The target was a response regulator receiver domain-containing protein from Sphingomonas, of which the sequence used may represent a single domain. Its binding site was a mostly helical surface, with nonpolar side chains lying beside a run of acidic ones.

Target sequence: MTNRVLLVEDEPLIAMMLEDFLDVLDRQCAGTADCVETALPLVEAGGFDCAILDVNLRGGEKSWPIAAALAERQVPFVFATGGADDMIAEEFRGRPILQKPFTLDGVEKALDALA

Starting minibinder, 63 residues: RRMIYERRLRFFQRARVEWQADYDRLLAALGPHHPKTRMGLSSVDAVNTVIPVTKDLIALPSQ

The two are predicted to dock like this:
């Protein structure tokens, strides 16, 4: 079974690391975005089965608009958080959480739970 | 796949040396709070993060 994964991460080397994780896990990177403006067209275009969605993007930007777009399309996703106390918007409470720093095992388990 | 990770590791290790030197110069010239110094630190932190991960990927058994 093949999973096509959309990555939303604002640090380029970390995004590259996540792409490498997906490659090792025999999954596809369907696209990478670093902000809401570039992510929303990718969500609209489709071509992916799930997403890893960083809560905080560059400039203090929250990924809530991206999460809303994914939810509207019934696409499963996991939030990536750097702090234990990151506050998830009420409408997205209960969504799965992937704690940073990213590890290969952690990413694998998060994606498996979405299947 | 493994050859790609080895090429990336060599690039990251060279970049780390250069980016650490750049950060050290920015820190000395502009101080720790200047936006350019903070960007330099962020780049050094990122490369220090991906180097050990890339080594782990190279060490994975063949598939």
């Amino acid at each position: 079974m093949t999973n096509r994964v959309l990555l939303v991460e604002d640090e380029p080397l970390i995004a590259m690391m996540l792409e490498d994780f997906l490659d090792v896990l025999d999954r596809q990177c369907a696209g990478t975005a670093d902000c809401v403006e570039t992510a929303l067209p990718l969500v609209e275009a489709g071509g992916f089965d799930c997403a890893i969605l960083d809560v905080n993007l560059r400039g203090g930007e929250k990924s809530w608009p991206i999460a809303a777009a994914l939810a509207e399309r019934q696409v499963p996703f996991v939030f990536a958080t750097g702090g234990a106390d990151d506050m998830i918007a009420e409408e997205f409470r209960g969504r799965p959480i992937l704690q940073k720093p990213f590890t290969l095992d952690g990413v694998e388990k998060a994606l498996d739970a979405l299947a | 796949r493994r050859m790609i990770y080895e090429r990336r590791l060599r690039f990251f290790q060279r970049a780390r040396v250069e980016w650490q030197a750049d950060y050290d110069r920015l820190l000395a010239a502009l101080g720790p709070h200047h936006p350019k110094t903070r960007m330099g630190l962020s780049s050094v932190d990122a490369v220090n993060t991906v180097i050990p991960v890339t080594k782990d990927l190279i060490a994975l058994p063949s598939q």

The binder met this surface with two helices. Its N-terminus and the start of helix 1 faced target residues D20, D23 and D26, while helix 2 lay mainly along target residues L13, I14, M17 and F21. Each step made one substitution in the incumbent, the best binder up to that point. All structures were computed rather than measured, as was each verdict on whether binding rose, fell or held steady.

Step 1 made the substitution L57G in helix 2, where the leucine rested against target F21. Predicted binding was reduced, and the starting design was retained. The variant could not be placed on the target with confidence. Glycine removes the nonpolar side chain and also favors a helix less than leucine does, so either effect may have contributed.

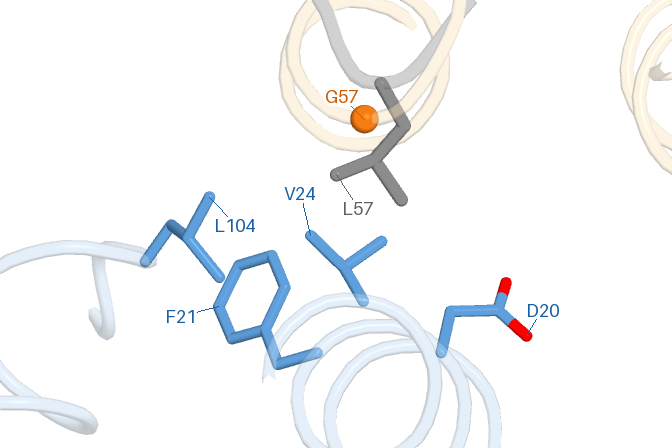
L57G overlaid on the earlier design's pose, with the old side chain in gray, the new residue in orange and target D20, F21, V24 and L104 in blue. Only one of the repeated predictions is pictured each time, with dashes for its possible hydrogen bonds; some don't hold up in repeat predictions, and the text doesn't count them.

In step 2, Q63Y replaced the binder's C-terminal glutamine, a loop residue with no persistent target contact. Predicted binding was essentially unchanged, and the substitution was not kept. The tyrosine found no steady partner either, although binder A46 gained a contact with target I14. This end of the chain probably contributed little to the interface.

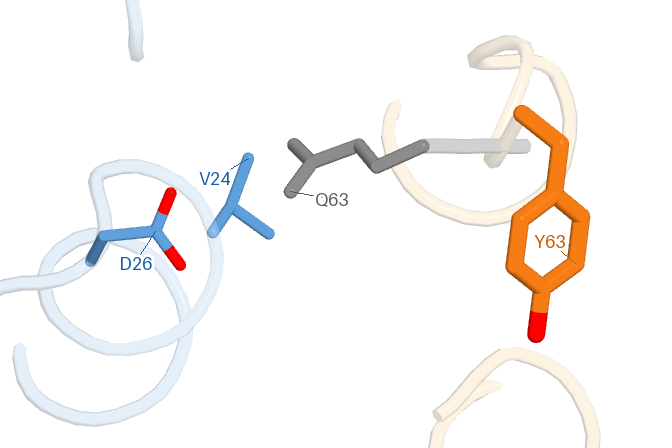
Q63Y, shown with target V24 and D26.

Step 3 introduced V47Y at a helix 2 valine that touched target L13. The substitution was predicted to destabilize the complex and was discarded. No reliable binding arrangement emerged for the variant. A plausible explanation is that the space beside L13 suited a compact nonpolar group better than a large ring bearing a hydroxyl.

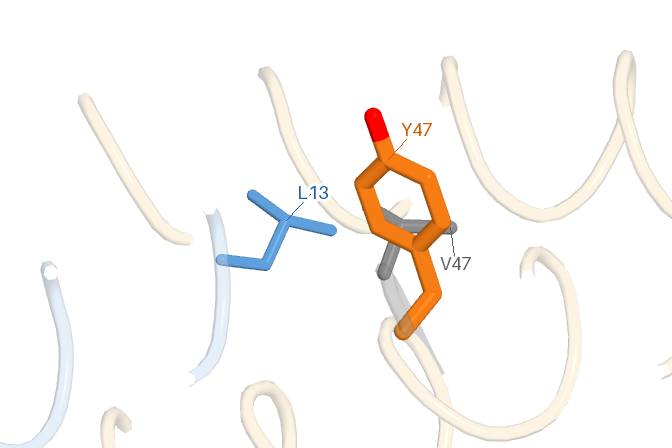
V47Y, shown with target L13.

Step 4, R1E, altered the binder's N-terminal arginine, which formed salt bridges with target D23 and D26, lay against D23 and hydrogen-bonded to its backbone. Predicted affinity fell, leaving the starting design as the incumbent. The variant's position on the target was uncertain, but glutamate would put a negative charge next to acidic side chains, presumably turning attraction into repulsion.

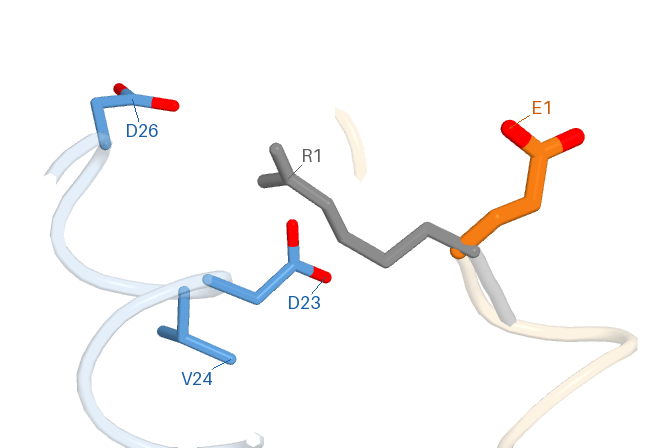
R1E overlaid on the earlier design's pose, with target D23, V24 and D26.

In step 5, I4R changed a helix 1 isoleucine that had no consistent contact with the target. Predicted binding was improved, and the variant became the incumbent. R4 formed a salt bridge with target D23. One turn along the helix, binder R8 gained a hydrogen bond to the backbone of target M16 and packing against target D20. The benefit probably came from placing a long, positively charged side chain within reach of the acidic patch.

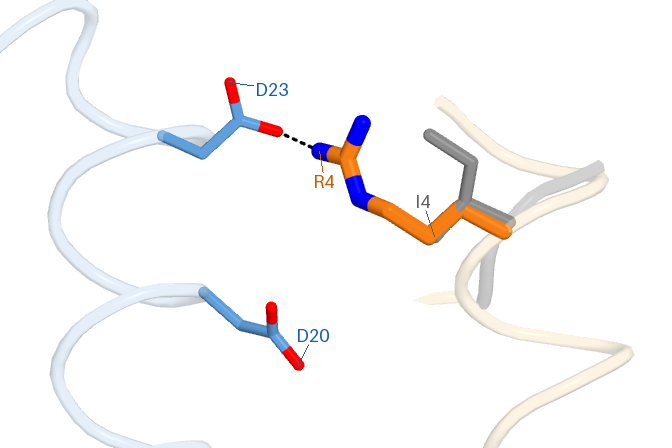
I4R, shown with target D20 and D23.

Step 6 made Y5N at the neighboring position, where the tyrosine lay against target D20 and V24 and hydrogen-bonded to target D23. Predicted affinity fell sharply, so the tyrosine stayed. The modelled complex was too uncertain for new contacts to be assigned. Asparagine is short, polar and a relatively poor helix former, and may have given up nonpolar packing while loosening the start of helix 1.

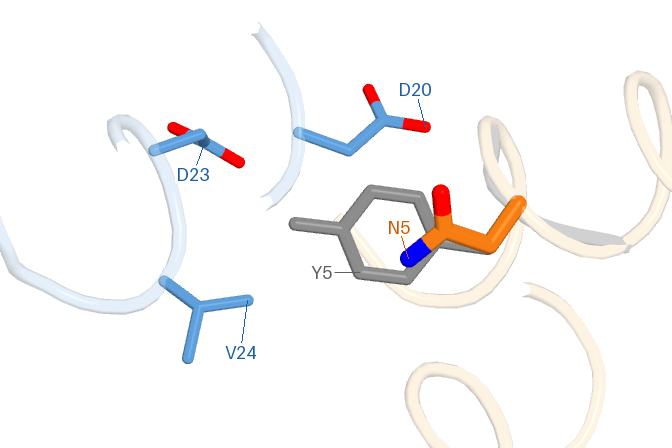
Y5N overlaid on the earlier design's pose, with target D20, D23 and V24.

Step 7 tested T49F in helix 2, where the threonine touched only target I14. This substitution was predicted to stabilize the complex and was carried forward. The phenylalanine kept the contact with I14 and extended to target M17 and to P101, in a target loop. Its ring likely covered a stretch of nonpolar surface that the small, partly polar threonine could not span.

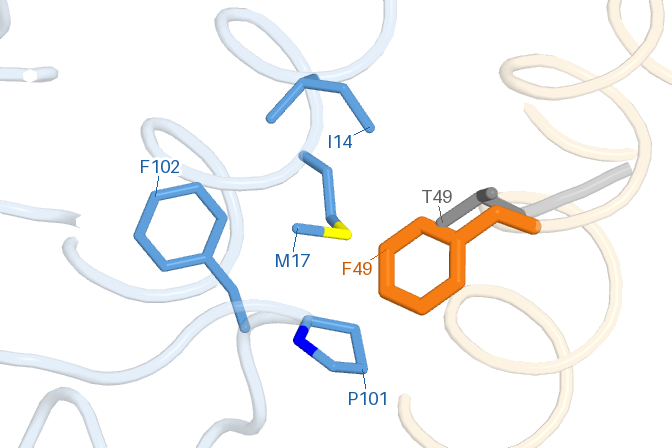
T49F, shown with target I14, M17, P101 and F102.

In step 8, R8K exchanged one basic residue for another in helix 1. In the incumbent, the arginine formed salt bridges with target E19 and D20, packed against target M16 and D20, and hydrogen-bonded to the M16 backbone. Predicted binding was greatly reduced, and the variant was dropped. It had no well-defined placement on the target. Because lysine preserves the charge, the result suggested that arginine's longer reach or its flat guanidinium group, which donates hydrogen bonds in several directions, also mattered.

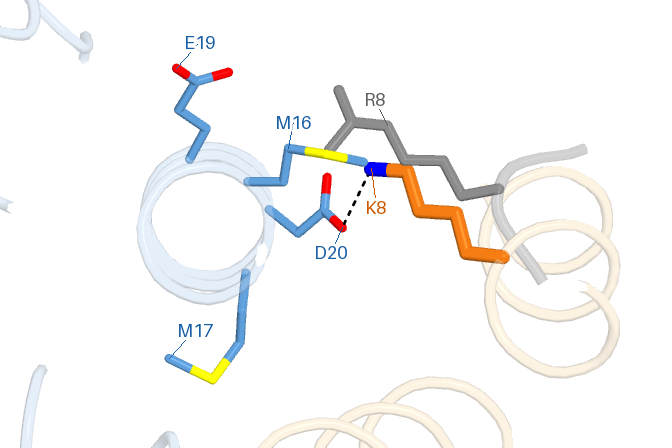
R8K, shown with target M16, M17, E19 and D20.

Step 9 returned to position 5 with Y5L, again removing the tyrosine's packing against target D20 and V24 and its hydrogen bond to D23. Predicted affinity rose, and this variant took over as the incumbent. The leucine contacted only D20, while target V24 gained a contact with binder R1 and lost one with binder L60. These contacts did not readily explain the improvement. Set beside Y5N, it suggested that a nonpolar, helix-favoring residue mattered more here than the ring or its hydrogen bond.

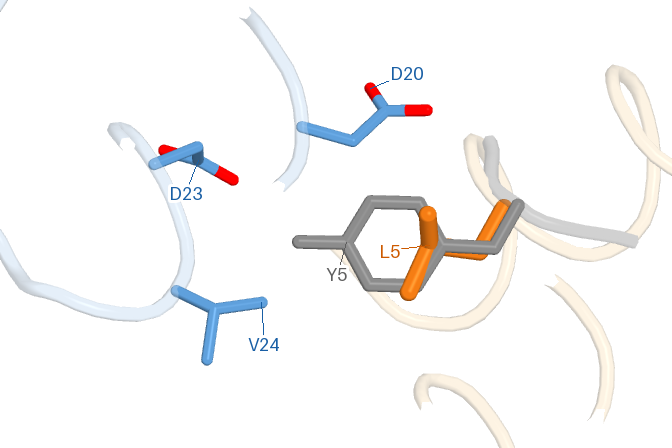
Y5L, shown with target D20, D23 and V24.

Step 10 applied R8L to the arginine, which at this stage lay against target M16 and formed a salt bridge with target D20. The change was predicted to destabilize the complex severely and was not adopted. No dependable model of the bound variant was obtained. Leucine might in principle pack against methionine, but it cannot pair with a carboxylate, and that loss was a likely cause.

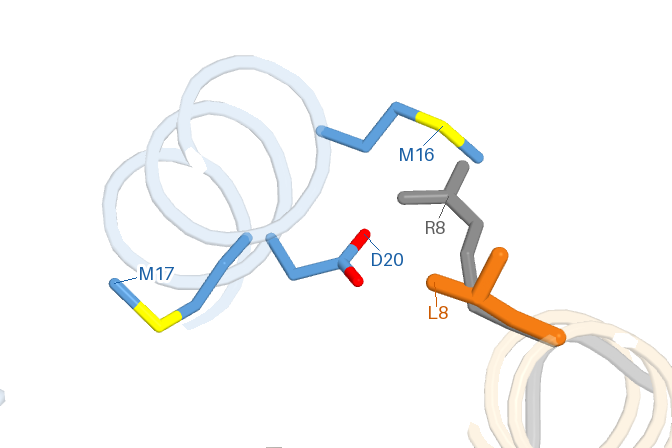
R8L overlaid on the earlier design's pose, with target M16, M17 and D20.

In step 11, P61V replaced a proline near the end of helix 2 that made no lasting contact with the target. The substitution was expected to enhance affinity and joined the incumbent. The valine only grazed target V24, which seemed too little to account for the result. Proline lacks the backbone amide hydrogen used in helical hydrogen bonding, so its removal may have steadied the end of the helix.

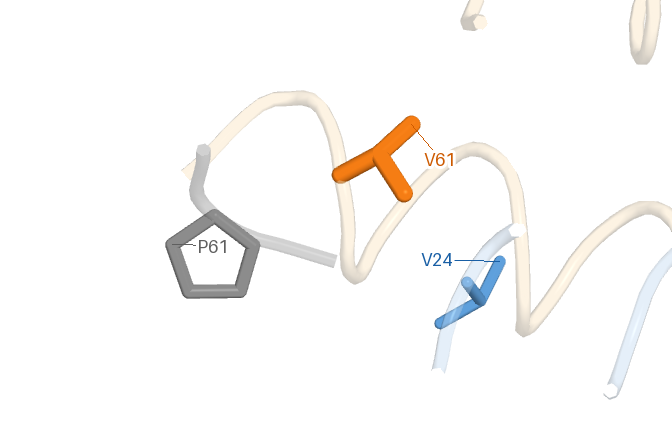
P61V, with the earlier binder overlaid on the variant's pose and target V24 drawn.

Step 12 made R8Y, at a point when the arginine touched target M16 and was paired with both E19 and D20 of the target. A large fall in predicted affinity followed, and the incumbent stood. The variant's binding mode was unresolved. Tyrosine offers a flat group and a hydrogen-bond donor, but a bulky neutral ring apparently could not stand in for guanidinium beside these acidic residues.

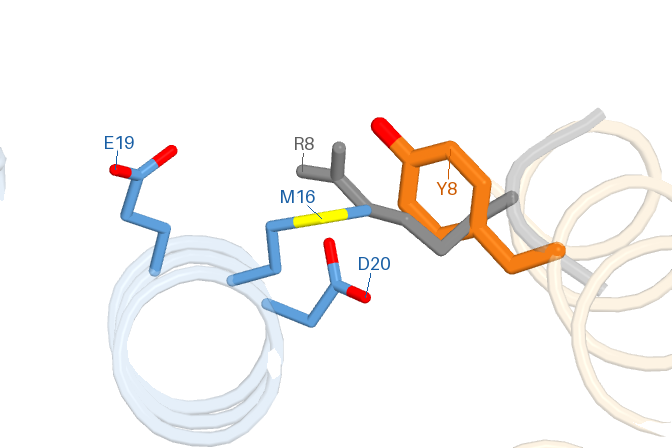
R8Y, shown with target M16, E19 and D20.

Step 13 introduced L57K. By then the leucine was packed against target D20, F21 and L104. Predicted binding was strongly reduced, and leucine was retained. The lysine variant could not be positioned reliably. Although D20 offered a possible charge partner, F21 and L104 made the surroundings largely nonpolar, and burying a charge there was probably costly. Together with L57G, this pointed to a need for hydrophobic bulk.

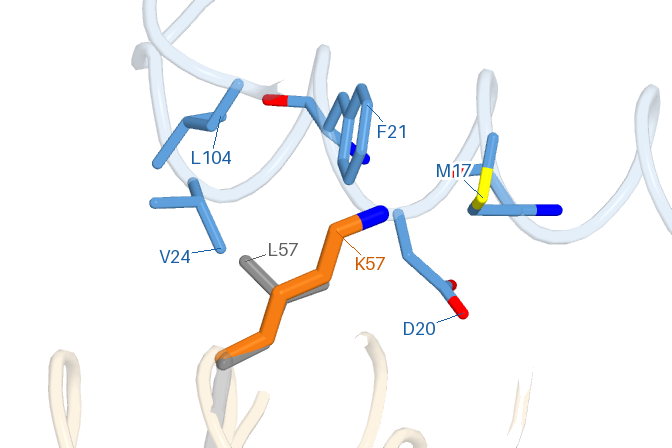
L57K overlaid on the earlier design's pose, with target M17, D20, F21, V24 and L104.

In step 14, F49P replaced the phenylalanine that spanned target I14, M17 and P101. The substitution was expected to reduce affinity substantially and was rejected. The proline made no sustained contact with the target, although binder V61 now settled against target V24. Loss of the ring's packing was a likely cause, perhaps compounded by distortion from a proline within helix 2.

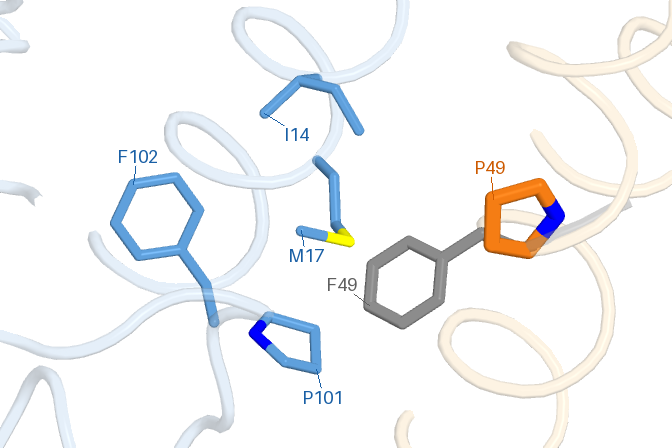
F49P, shown with target I14, M17, P101 and F102.

Step 15 tested R8M, with the arginine still resting on target M16 and forming salt bridges to target E19 and D20. Predicted affinity dropped steeply, so the arginine remained. The computed structure was not trustworthy enough to describe contacts. Methionine resembles the long, flexible stem of arginine but lacks its charged head, which suggested that the stem alone was insufficient.

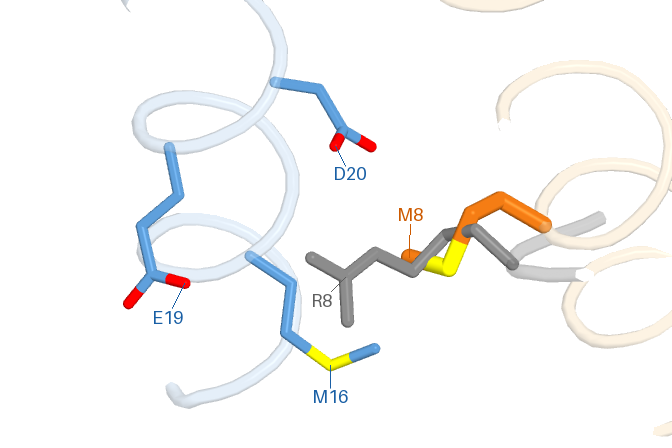
R8M, shown with target M16, E19 and D20.

Step 16 made W19H in the binder's helix 1, where the tryptophan leaned on target L13. Predicted binding improved, and the variant became the incumbent. The histidine made only marginal contact with L13, but binder R8 added packing against target D20, and binder V50 against target I14. A smaller ring may have let both helices sit more closely on the target, although the histidine's own contacts did not explain the gain.

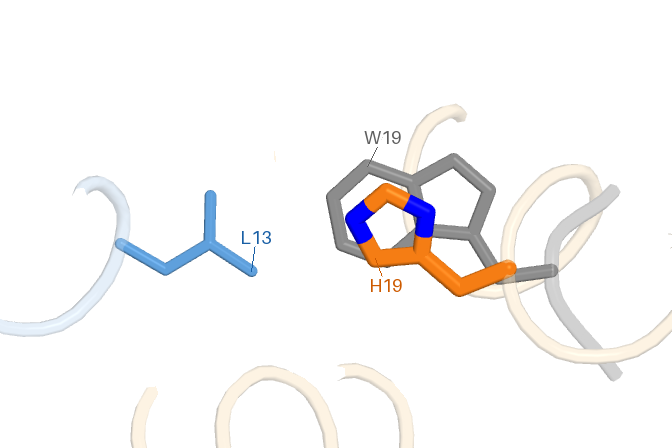
W19H, shown with target L13.

In step 17, R1Y replaced the arginine that formed salt bridges with target D23 and D26, hydrogen-bonded to the D23 backbone and touched target V24. This was predicted to destabilize the complex greatly, and it was not kept. The tyrosine preserved the backbone hydrogen bond and the V24 contact, lay against D23 and hydrogen-bonded to D26. The salt bridges were gone, however, and binder L57 lost its contact with target D20. As with R1E, the likely explanation was the absence of positive charge, for which neutral contacts did not compensate.

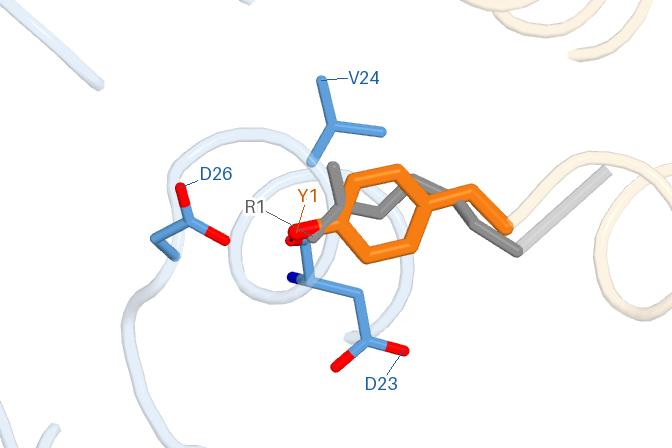
R1Y, shown with target D23, V24 and D26.

The best design overall was the incumbent from step 16, carrying I4R, Y5L, W19H, T49F and P61V. Its predicted binding was greatly improved over that of the starting design, and its interface was modelled with confidence.

Final sequence: RRMRLERRLRFFQRARVEHQADYDRLLAALGPHHPKTRMGLSSVDAVNFVIPVTKDLIALVSQ

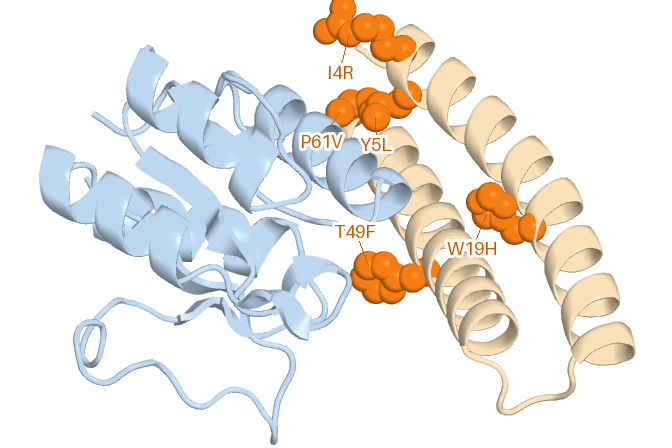
The whole final complex, with the target in pale blue, the binder in pale orange and the side chains that differ from the start as orange spheres.

Taken together, the predictions favored a binder that met the target's acidic patch with arginines. Binder R1 paired with target D23 and D26, R4 with target D23, and R8 with target E19 and D20 while also lying against M16. Position 8 appeared to need arginine specifically, since lysine, leucine, tyrosine and methionine each caused a large predicted loss. Among these charged residues, position 5 did better with leucine than with tyrosine, and much worse with asparagine.

Across the nonpolar part of the site, the predictions favored hydrophobic side chains matched to the available space: an aromatic ring at binder position 49 over target I14, M17 and P101, a compact valine at 47 against target L13, and leucine at 57 against target F21 and L104. Binder F11, F12, A46, V50 and V53 completed this surface but were not varied. At the margins, histidine was preferred to tryptophan at binder position 19, and valine to proline at 61. The changes to avoid, on these predictions, were removing the positive charge at 1, replacing the arginine at 8, and placing a short polar residue at 5, a large ring at 47, proline at 49, or glycine or lysine at 57.